Client: Which surface does this nanobody cover on its target, an N-acetyltransferase domain-containing protein from Micrococcales?

The target sequence: MIEREDQLIGDVMLRIEDGWAQAEVAEQGRGVQAELGWTLDPAHQGRGYATEALRAVIGACFTQLGLRRVHAGCFAANEPSWRVMERLGMRREEHSRKTGLHRSGEWMDGMNYGLLAEEWRG

The starting nanobody: EVQLVESGGGVVQPGGSLRLSCAASGSTFNILNMAWYRQAPGKQRELVALITRAGFRVSADSVKGRFTISRVNAKDTVYLQMNSLRPEDTALYYCYMLQRVDDETRHYWGQGTLVTVSS

Predicted starting complex, target first:
């Protein structure tokens, strides 16, 4: 939930996840990464609010929680969303073909972005 | 140097409410992010909520709609209003603040205040 001066601006979700690990080392992969998600009130879009909030959350993930990686996805057609991820220094790791069912009934492409702790500059 | 003091923890029944507070003292200029973290026994520390200096709020999915973070910049104080408490919210809650000093970032933690949700 993103709020500014007592107004609801949007919402940021943080979900801690296990990494993909082979069975022999599964314990070392528990709780080492996070998926990020956000929504922004249409009245506040385009003002950098999502970028500021996500930067704070990514900082918490790497510096206070000791996570190794964060990632986030969106529809490929959602340019505002993936531009936020690029401004945060995240790398596009996947462009998947027609993997997401949009509310319009159409299957659309997806994008997934990632960032490693050693790549983050603050 | 900054010291953080939490208060407001305690024992409460499921469905109840608590308000945590945390005040910074000492050299408290340029306090940026303020946050609440929690850690239950045997579990990893997790971010509960964070608020930037400008007042942008972030919440963990697990507390969305139930907990509200707020701050009073003039007092260098952060609050966590916890409503509709559940047994899984039982944890030691830590206040955290970020400070910028001469291009250095400093991280401060409180000692923690215990919240127990049980019948």
């Amino acid at each position: 939930m993103i709020e500014r001066e007592d107004q609801l601006i949007g919402d940021v979700m943080l979900r801690i996840e296990d990494g993909w690990a082979q069975a022999e080392v599964a314990e070392q992969g528990r709780g080492v990464q996070a998926e990020l998600g956000w929504t922004l009130d249409p009245a506040h879009q385009g003002r950098g609010y999502a970028t500021e909030a996500l930067r704070a959350v990514i900082g918490a993930c790497f510096t206070q929680l000791g996570l190794r990686r964060v990632h986030a996805g969106c529809f490929a057609a959602n340019e505002p969303s993936w531009r936020v991820m690029e401004r945060l220094g995240m790398r596009r790791e996947e462009h998947s073909r027609k993997t997401g069912l949009h509310r319009s009934g159409e299957w659309m492409d997806g994008m997934n972005y990632g960032l490693l702790a050693e790549e983050w500059r603050g | 140097e900054v010291q953080l003091v939490e208060s407001g923890g305690g024992v409460v029944q499921p469905g109840g409410s608590l308000r945590l507070s945390c005040a910074a003292s000492g050299s408290t200029f340029n306090i940026l992010n303020m946050a609440w973290y929690r850690q239950a026994p045997g579990k990893q520390r997790e971010l509960v909520a964070l608020i930037t200096r400008a007042g942008f709020r972030v919440s963990a999915d697990s507390v969305k709609g139930r907990f509200t973070i707020s701050r009073v910049n003039a007092k260098d104080t952060v609050y966590l209003q916890m409503n509709s408490l559940r047994p899984e919210d039982t944890a030691l809650y830590y206040c955290y603040m970020l400070q910028r000093v001469d291009d250095e970032t400093r991280h401060y933690w409180g000692q923690g205040t215990l919240v127990t949700v049980s019948s």

Consultant: It covers a helix running from Y49 to L65, the neighboring strand around V12 and L14, and a loop near the N-terminus. The binder's CDR2 lies by E52 and A56, while its framework and CDR3 gather around Q64. Numbering is sequential along each chain, not by an antibody scheme. All structures and binding effects here are computed, not measured.

Client: The start is our first reference, meaning the best design so far. Binder A54 grazes target R4 and E52, while binder R57 makes a salt bridge and a backbone hydrogen bond with E3. Tell me what A54N+R57E does to affinity.

Consultant: Lowers it sharply, by prediction, and the variant finds no convincing placement. Glutamate facing E3 plausibly turns attraction into repulsion, though A54N may contribute.

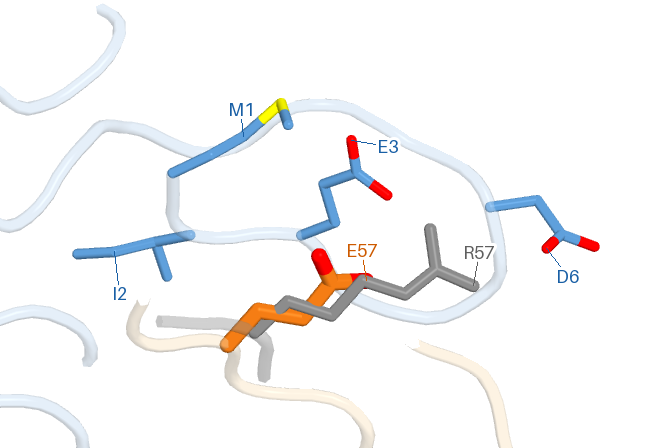
R57E laid onto the earlier pose near target E3 and D6, with the old side chain gray, the new one orange and target residues blue. Each close-up shows one of several predicted models, with close polar atoms joined by dashes; only those that persist from model to model count as bonds in the text.

Client: Binder V58 rests against target V12 and V57. Should I expect V58L to boost binding?

Consultant: No, expect a decline, with no dependable pose. Leucine is just as hydrophobic but longer, so I infer that this spot between strand and helix has little spare room.

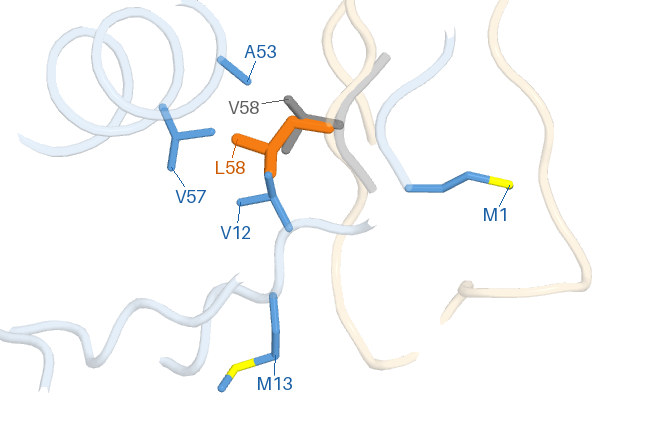
V58L laid onto the earlier pose, near target V12, A53 and V57.

Client: Binder F29, in CDR1, has no lasting target contact, and A54 only skims R4 and E52. Does F29S+A54S reduce affinity?

Consultant: No, it raises the predicted affinity, and this variant becomes the reference. S29 stays off the target, while S54 hydrogen-bonds to E52. A small hydroxyl suits that carboxylate and may explain the gain, but neither swap is tried alone.

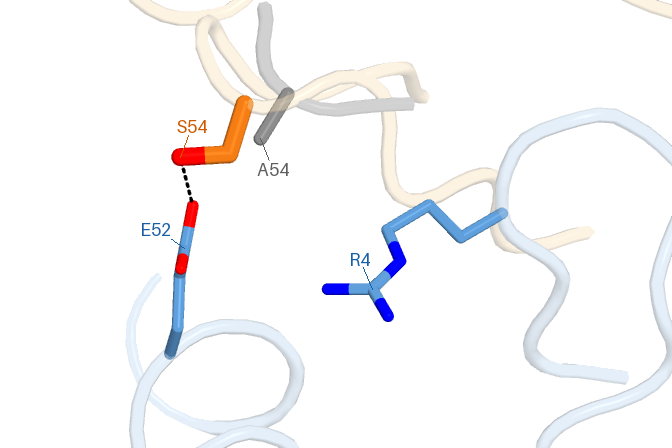
A54S beside target R4 and E52.

Client: Binder R57 still holds E3, and H107 in CDR3 touches target T63 and hydrogen-bonds to Q64. I need a binder at least as good as the reference. Does R57Y+H107Y clear that bar?

Consultant: No, it is predicted to fall far short, and its placement is uncertain. Tyrosine cannot form the salt bridge to E3, a plausible cost, although the larger ring at 107 could also interfere.

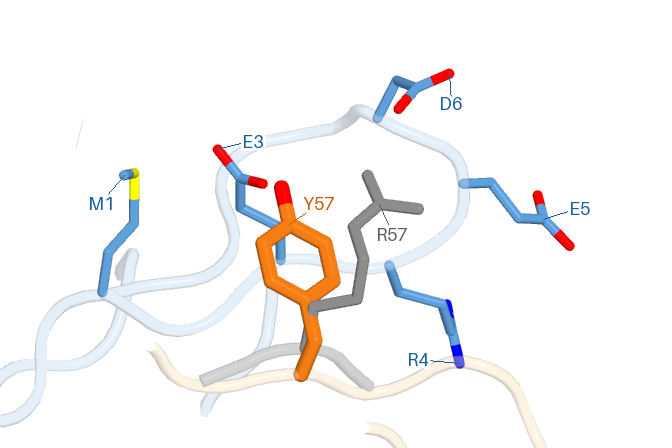
R57Y laid onto the earlier pose, near target E3, R4 and D6.

Client: Binder L98, in CDR3, makes no steady contact. Would moving to the L98D variant improve our hit?

Consultant: Yes, a predicted improvement, so L98D is carried forward. D98 doesn't engage the target either, but contacts change elsewhere. Binder T52 meets A53, S54 meets Y49, and R57 pairs its backbone with V12. The salt bridge from binder K64 to D11 goes, as does the hydrogen bond from binder Y96 to Q64. The effect seems indirect, and the contacts don't reveal its cause.

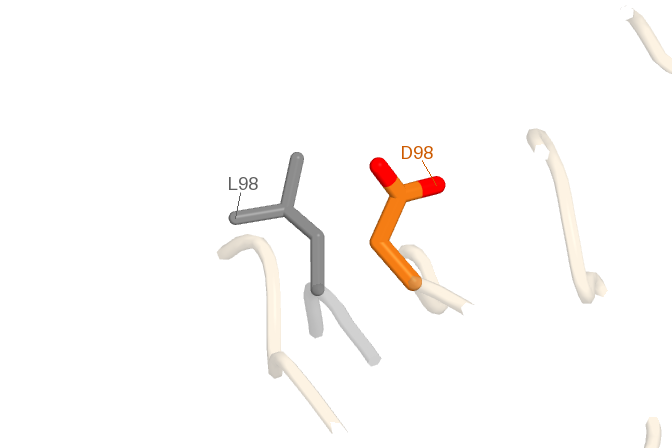
L98D, with no target residue close enough to be drawn.

Client: In this reference, binder H107 just brushes Q64. Tell me what H107N does to affinity.

Consultant: Leaves it about unchanged in the predictions, so we keep histidine. Asparagine brushes Q64 just as lightly, suggesting that this position now contributes little.

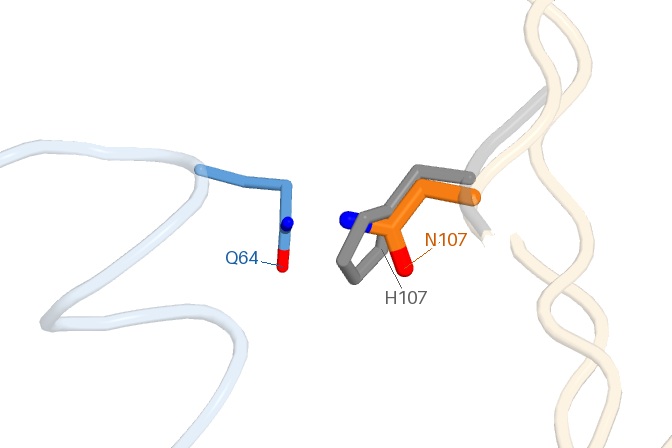
H107N beside target Q64.

Client: Binder S54 touches Y49 and hydrogen-bonds to E52. Binder F56 lies against I9, G10, D11, V12, Y49 and A53. Should I expect S54A+F56L to boost binding?

Consultant: No, expect a decline. The pose shifts: A54 makes a backbone hydrogen bond to R4, and L56 meets I2, E52 and A53. Binder T52 gains a hydrogen bond to E52, but R57 switches its backbone pairing from V12 to E3, and binder L47 leaves L14. Losing hold of the strand may be the cost, with either swap possibly responsible.

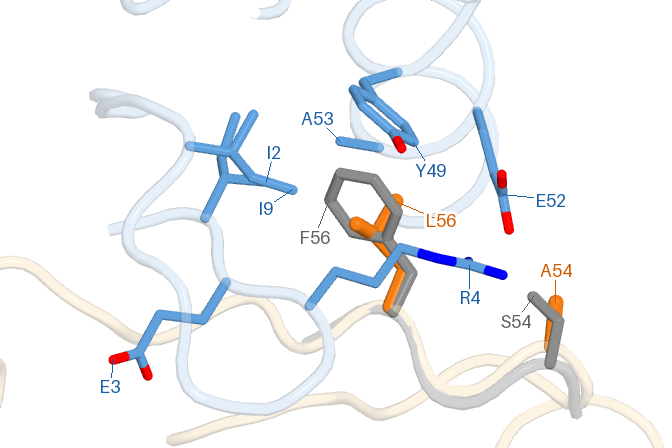
S54A+F56L near target I2, R4, Y49 and E52, with the old binder laid onto the new pose.

Client: Binder T52 sits against E52 and A53, and Y96 against Q64. Does T52G+Y96S reduce affinity?

Consultant: Yes, the modelled affinity drops. Neither smaller residue keeps a steady contact. Binder F56 trades G10 and D11 for E52 and A56, and S54 loses Y49. Trimming side chains at both ends of the helix probably leaves gaps, though I can't divide the loss between them.

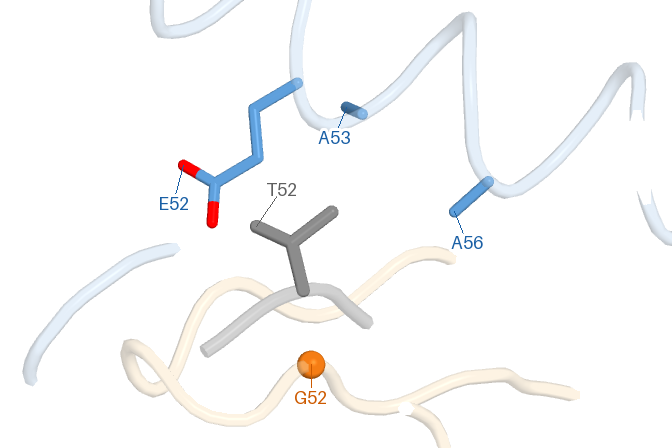
T52G near target E52, A53 and A56.

Client: Binder I51 has no regular contact, unlike its neighbor T52 on E52 and A53. Does I51V+T52H at least match the reference?

Consultant: No, predicted binding falls well short, and no reliable pose emerges. A histidine ring may be too bulky where threonine fits close against the helix. I51V could also disturb the support for CDR2.

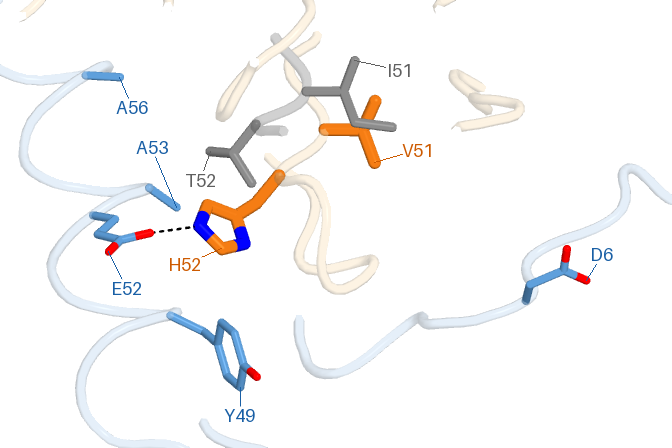
I51V+T52H near target Y49, E52, A53 and A56.

Client: Binder L50 leans on A56, and F56 spans I9 through V12, plus Y49 and A53. Would the L50I+F56W variant improve our hit?

Consultant: No, a predicted setback. I50 reaches both A56 and V57, and binder K64 regains its salt bridge to D11. W56 keeps I9, Y49 and A53 and adds I2, R4 and E52, but leaves G10 through V12. The larger ring may not fit beside the strand, or isoleucine's branching may be awkward. New contacts need not mean a better fit.

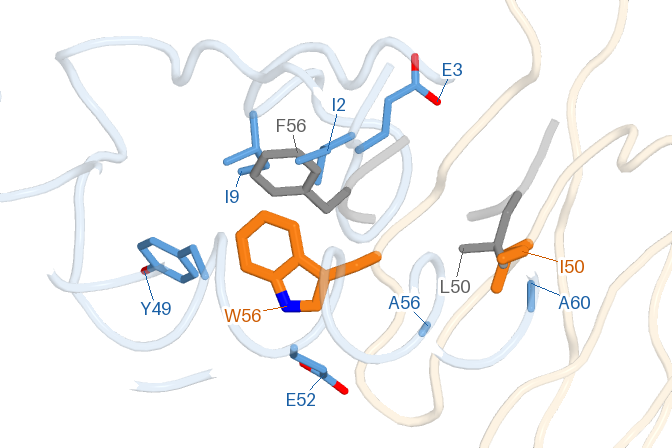
L50I+F56W near target I2, I9, Y49, E52 and A56.

Client: Binder F56 occupies that same spot between strand and helix, and R100 in CDR3 has no stable contact. Tell me what F56M+R100E does to affinity.

Consultant: Raises it, by prediction, making this the reference. M56 nestles against I9, G10, L40, Y49 and A53, and binder T52 gains a hydrogen bond to E52. Flexible, unbranched methionine may fit the recess better, reaching L40. E100 makes no steady contact, but its reversed charge could still matter.

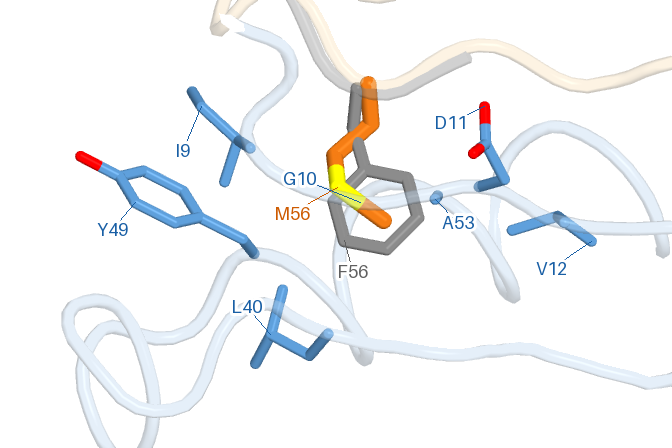
F56M among target I9, G10, L40, Y49 and A53.

Client: Binder N33, in CDR1, lightly touches A56. Should I expect N33D to boost binding?

Consultant: No, expect a steep decline. D33 touches A56 just as lightly. Binder R45 loses its hydrogen bond to the Q64 backbone, T52 loses A53 and M56 loses L40, although the K64–D11 and Y96–Q64 bonds return. The shape hardly changes, so I suspect the charge, which may be poorly solvated beside a nonpolar stretch of helix.

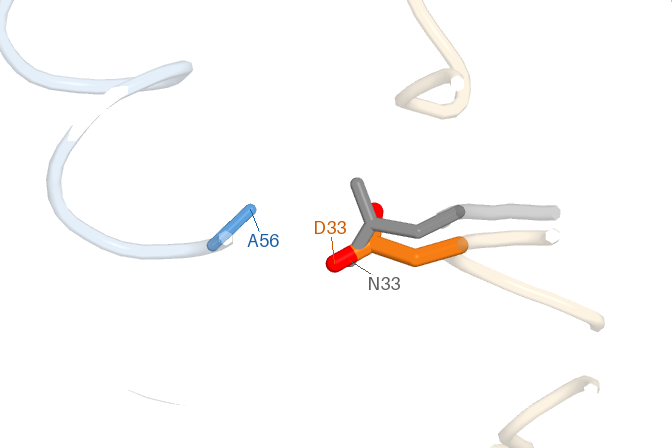
N33D beside target A56.

Client: Binder L50 still rests on A56. Does L50F reduce affinity?

Consultant: Yes, the computed loss is large. F50 keeps that contact, but binder T52 comes away from E52, hydrogen bond included, and R45 loses L65. The ring probably props the binder off the helix, loosening contacts on both sides.

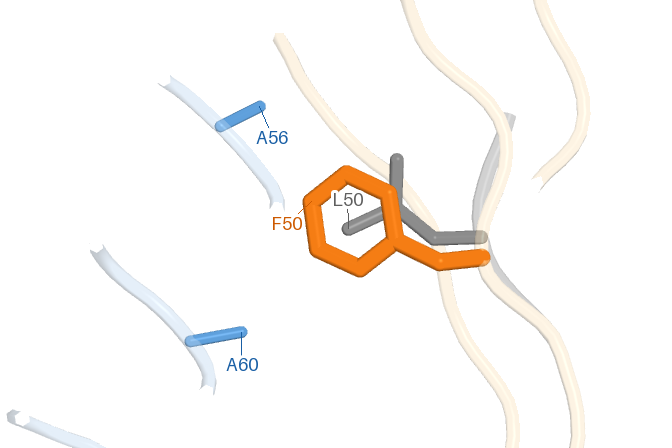
L50F near target A56 and A60.

Client: Binder H107 remains at the fringe of Q64. I need something no weaker than the reference. Does H107L clear that bar?

Consultant: Yes, it roughly matches it in the predictions, and the reference stands. Leucine also just grazes Q64. Binder R57 gains a salt bridge to D11, while Y96 loses its contact with Q64. With both asparagine and leucine tolerated, polarity seems unimportant here.

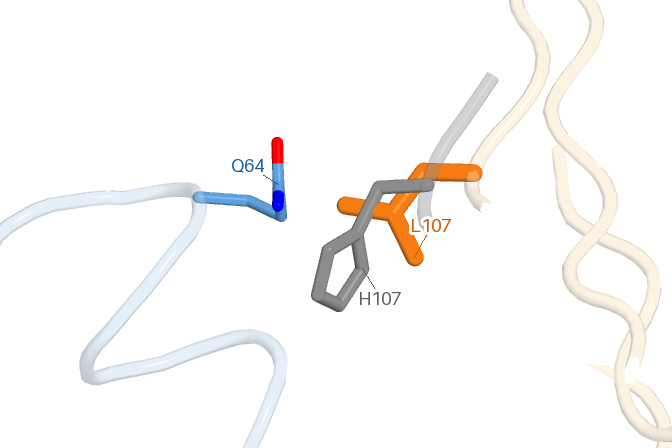
H107L beside target Q64.

Client: Binder Y96 lies against Q64. Would taking the Y96K variant improve our hit?

Consultant: No, it's predicted to be a lateral change, so tyrosine stays. K96 also lies against Q64, binder R45 gains a hydrogen bond to that glutamine, and R57 forms a salt bridge with D11. Lysine's long chain can apparently stand in for the ring.

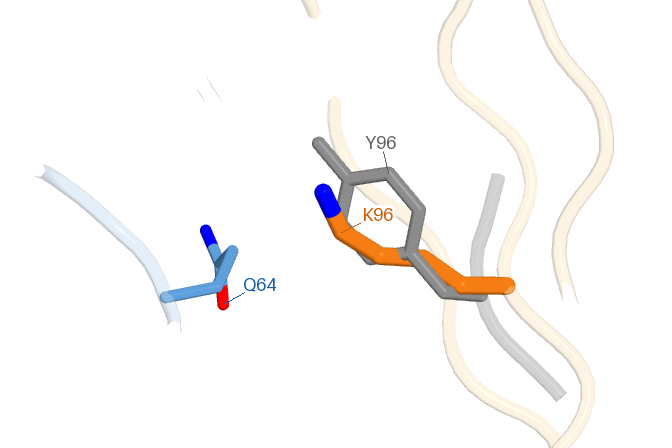
Y96K beside target Q64.

Client: Which design comes out best overall?

Consultant: The one carrying F29S+A54S+F56M+L98D+R100E. It is predicted to bind far better than the start, with a confidently modelled interface.

Its sequence: EVQLVESGGGVVQPGGSLRLSCAASGSTSNILNMAWYRQAPGKQRELVALITRSGMRVSADSVKGRFTISRVNAKDTVYLQMNSLRPEDTALYYCYMDQEVDDETRHYWGQGTLVTVSS

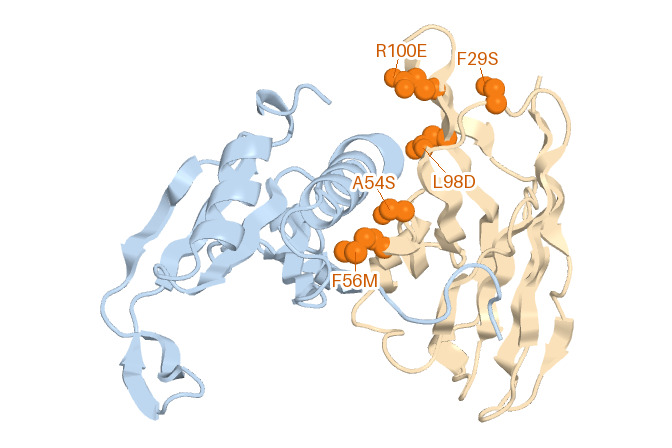
The final complex, with the target pale blue, the binder pale orange and side chains that differ from the start as orange spheres.

Client: So what does this target want from a binder?

Consultant: The predictions favor a close fit along the helix and its neighboring strand. That means small hydroxyl residues at binder 52 and 54 for target E52, flexible methionine at 56 for the recess by I9, L40 and Y49, leucine at 50 over A56, and compact valine at 58 against V12 and V57. The support for 52, 54 and 56 comes from paired swaps, so it is less certain.

Binder R57, S59 and D61 hold the strand through backbone hydrogen bonds to V12 and L14, with L47 resting on L14. At the helix's far end, binder Y37, R45, Y96 and W109 surround Q64, and the first two also meet L65. Position 96 accepts lysine, and 107 accepts asparagine or leucine. Positions away from the interface can matter too, as aspartate at 98 suggests.

The clearest things to avoid are phenylalanine at 50, leucine at 58 and a negative charge at 33. More tentatively, the predictions discourage replacing arginine at 57, glycine or histidine at 52, and leucine or tryptophan at 56.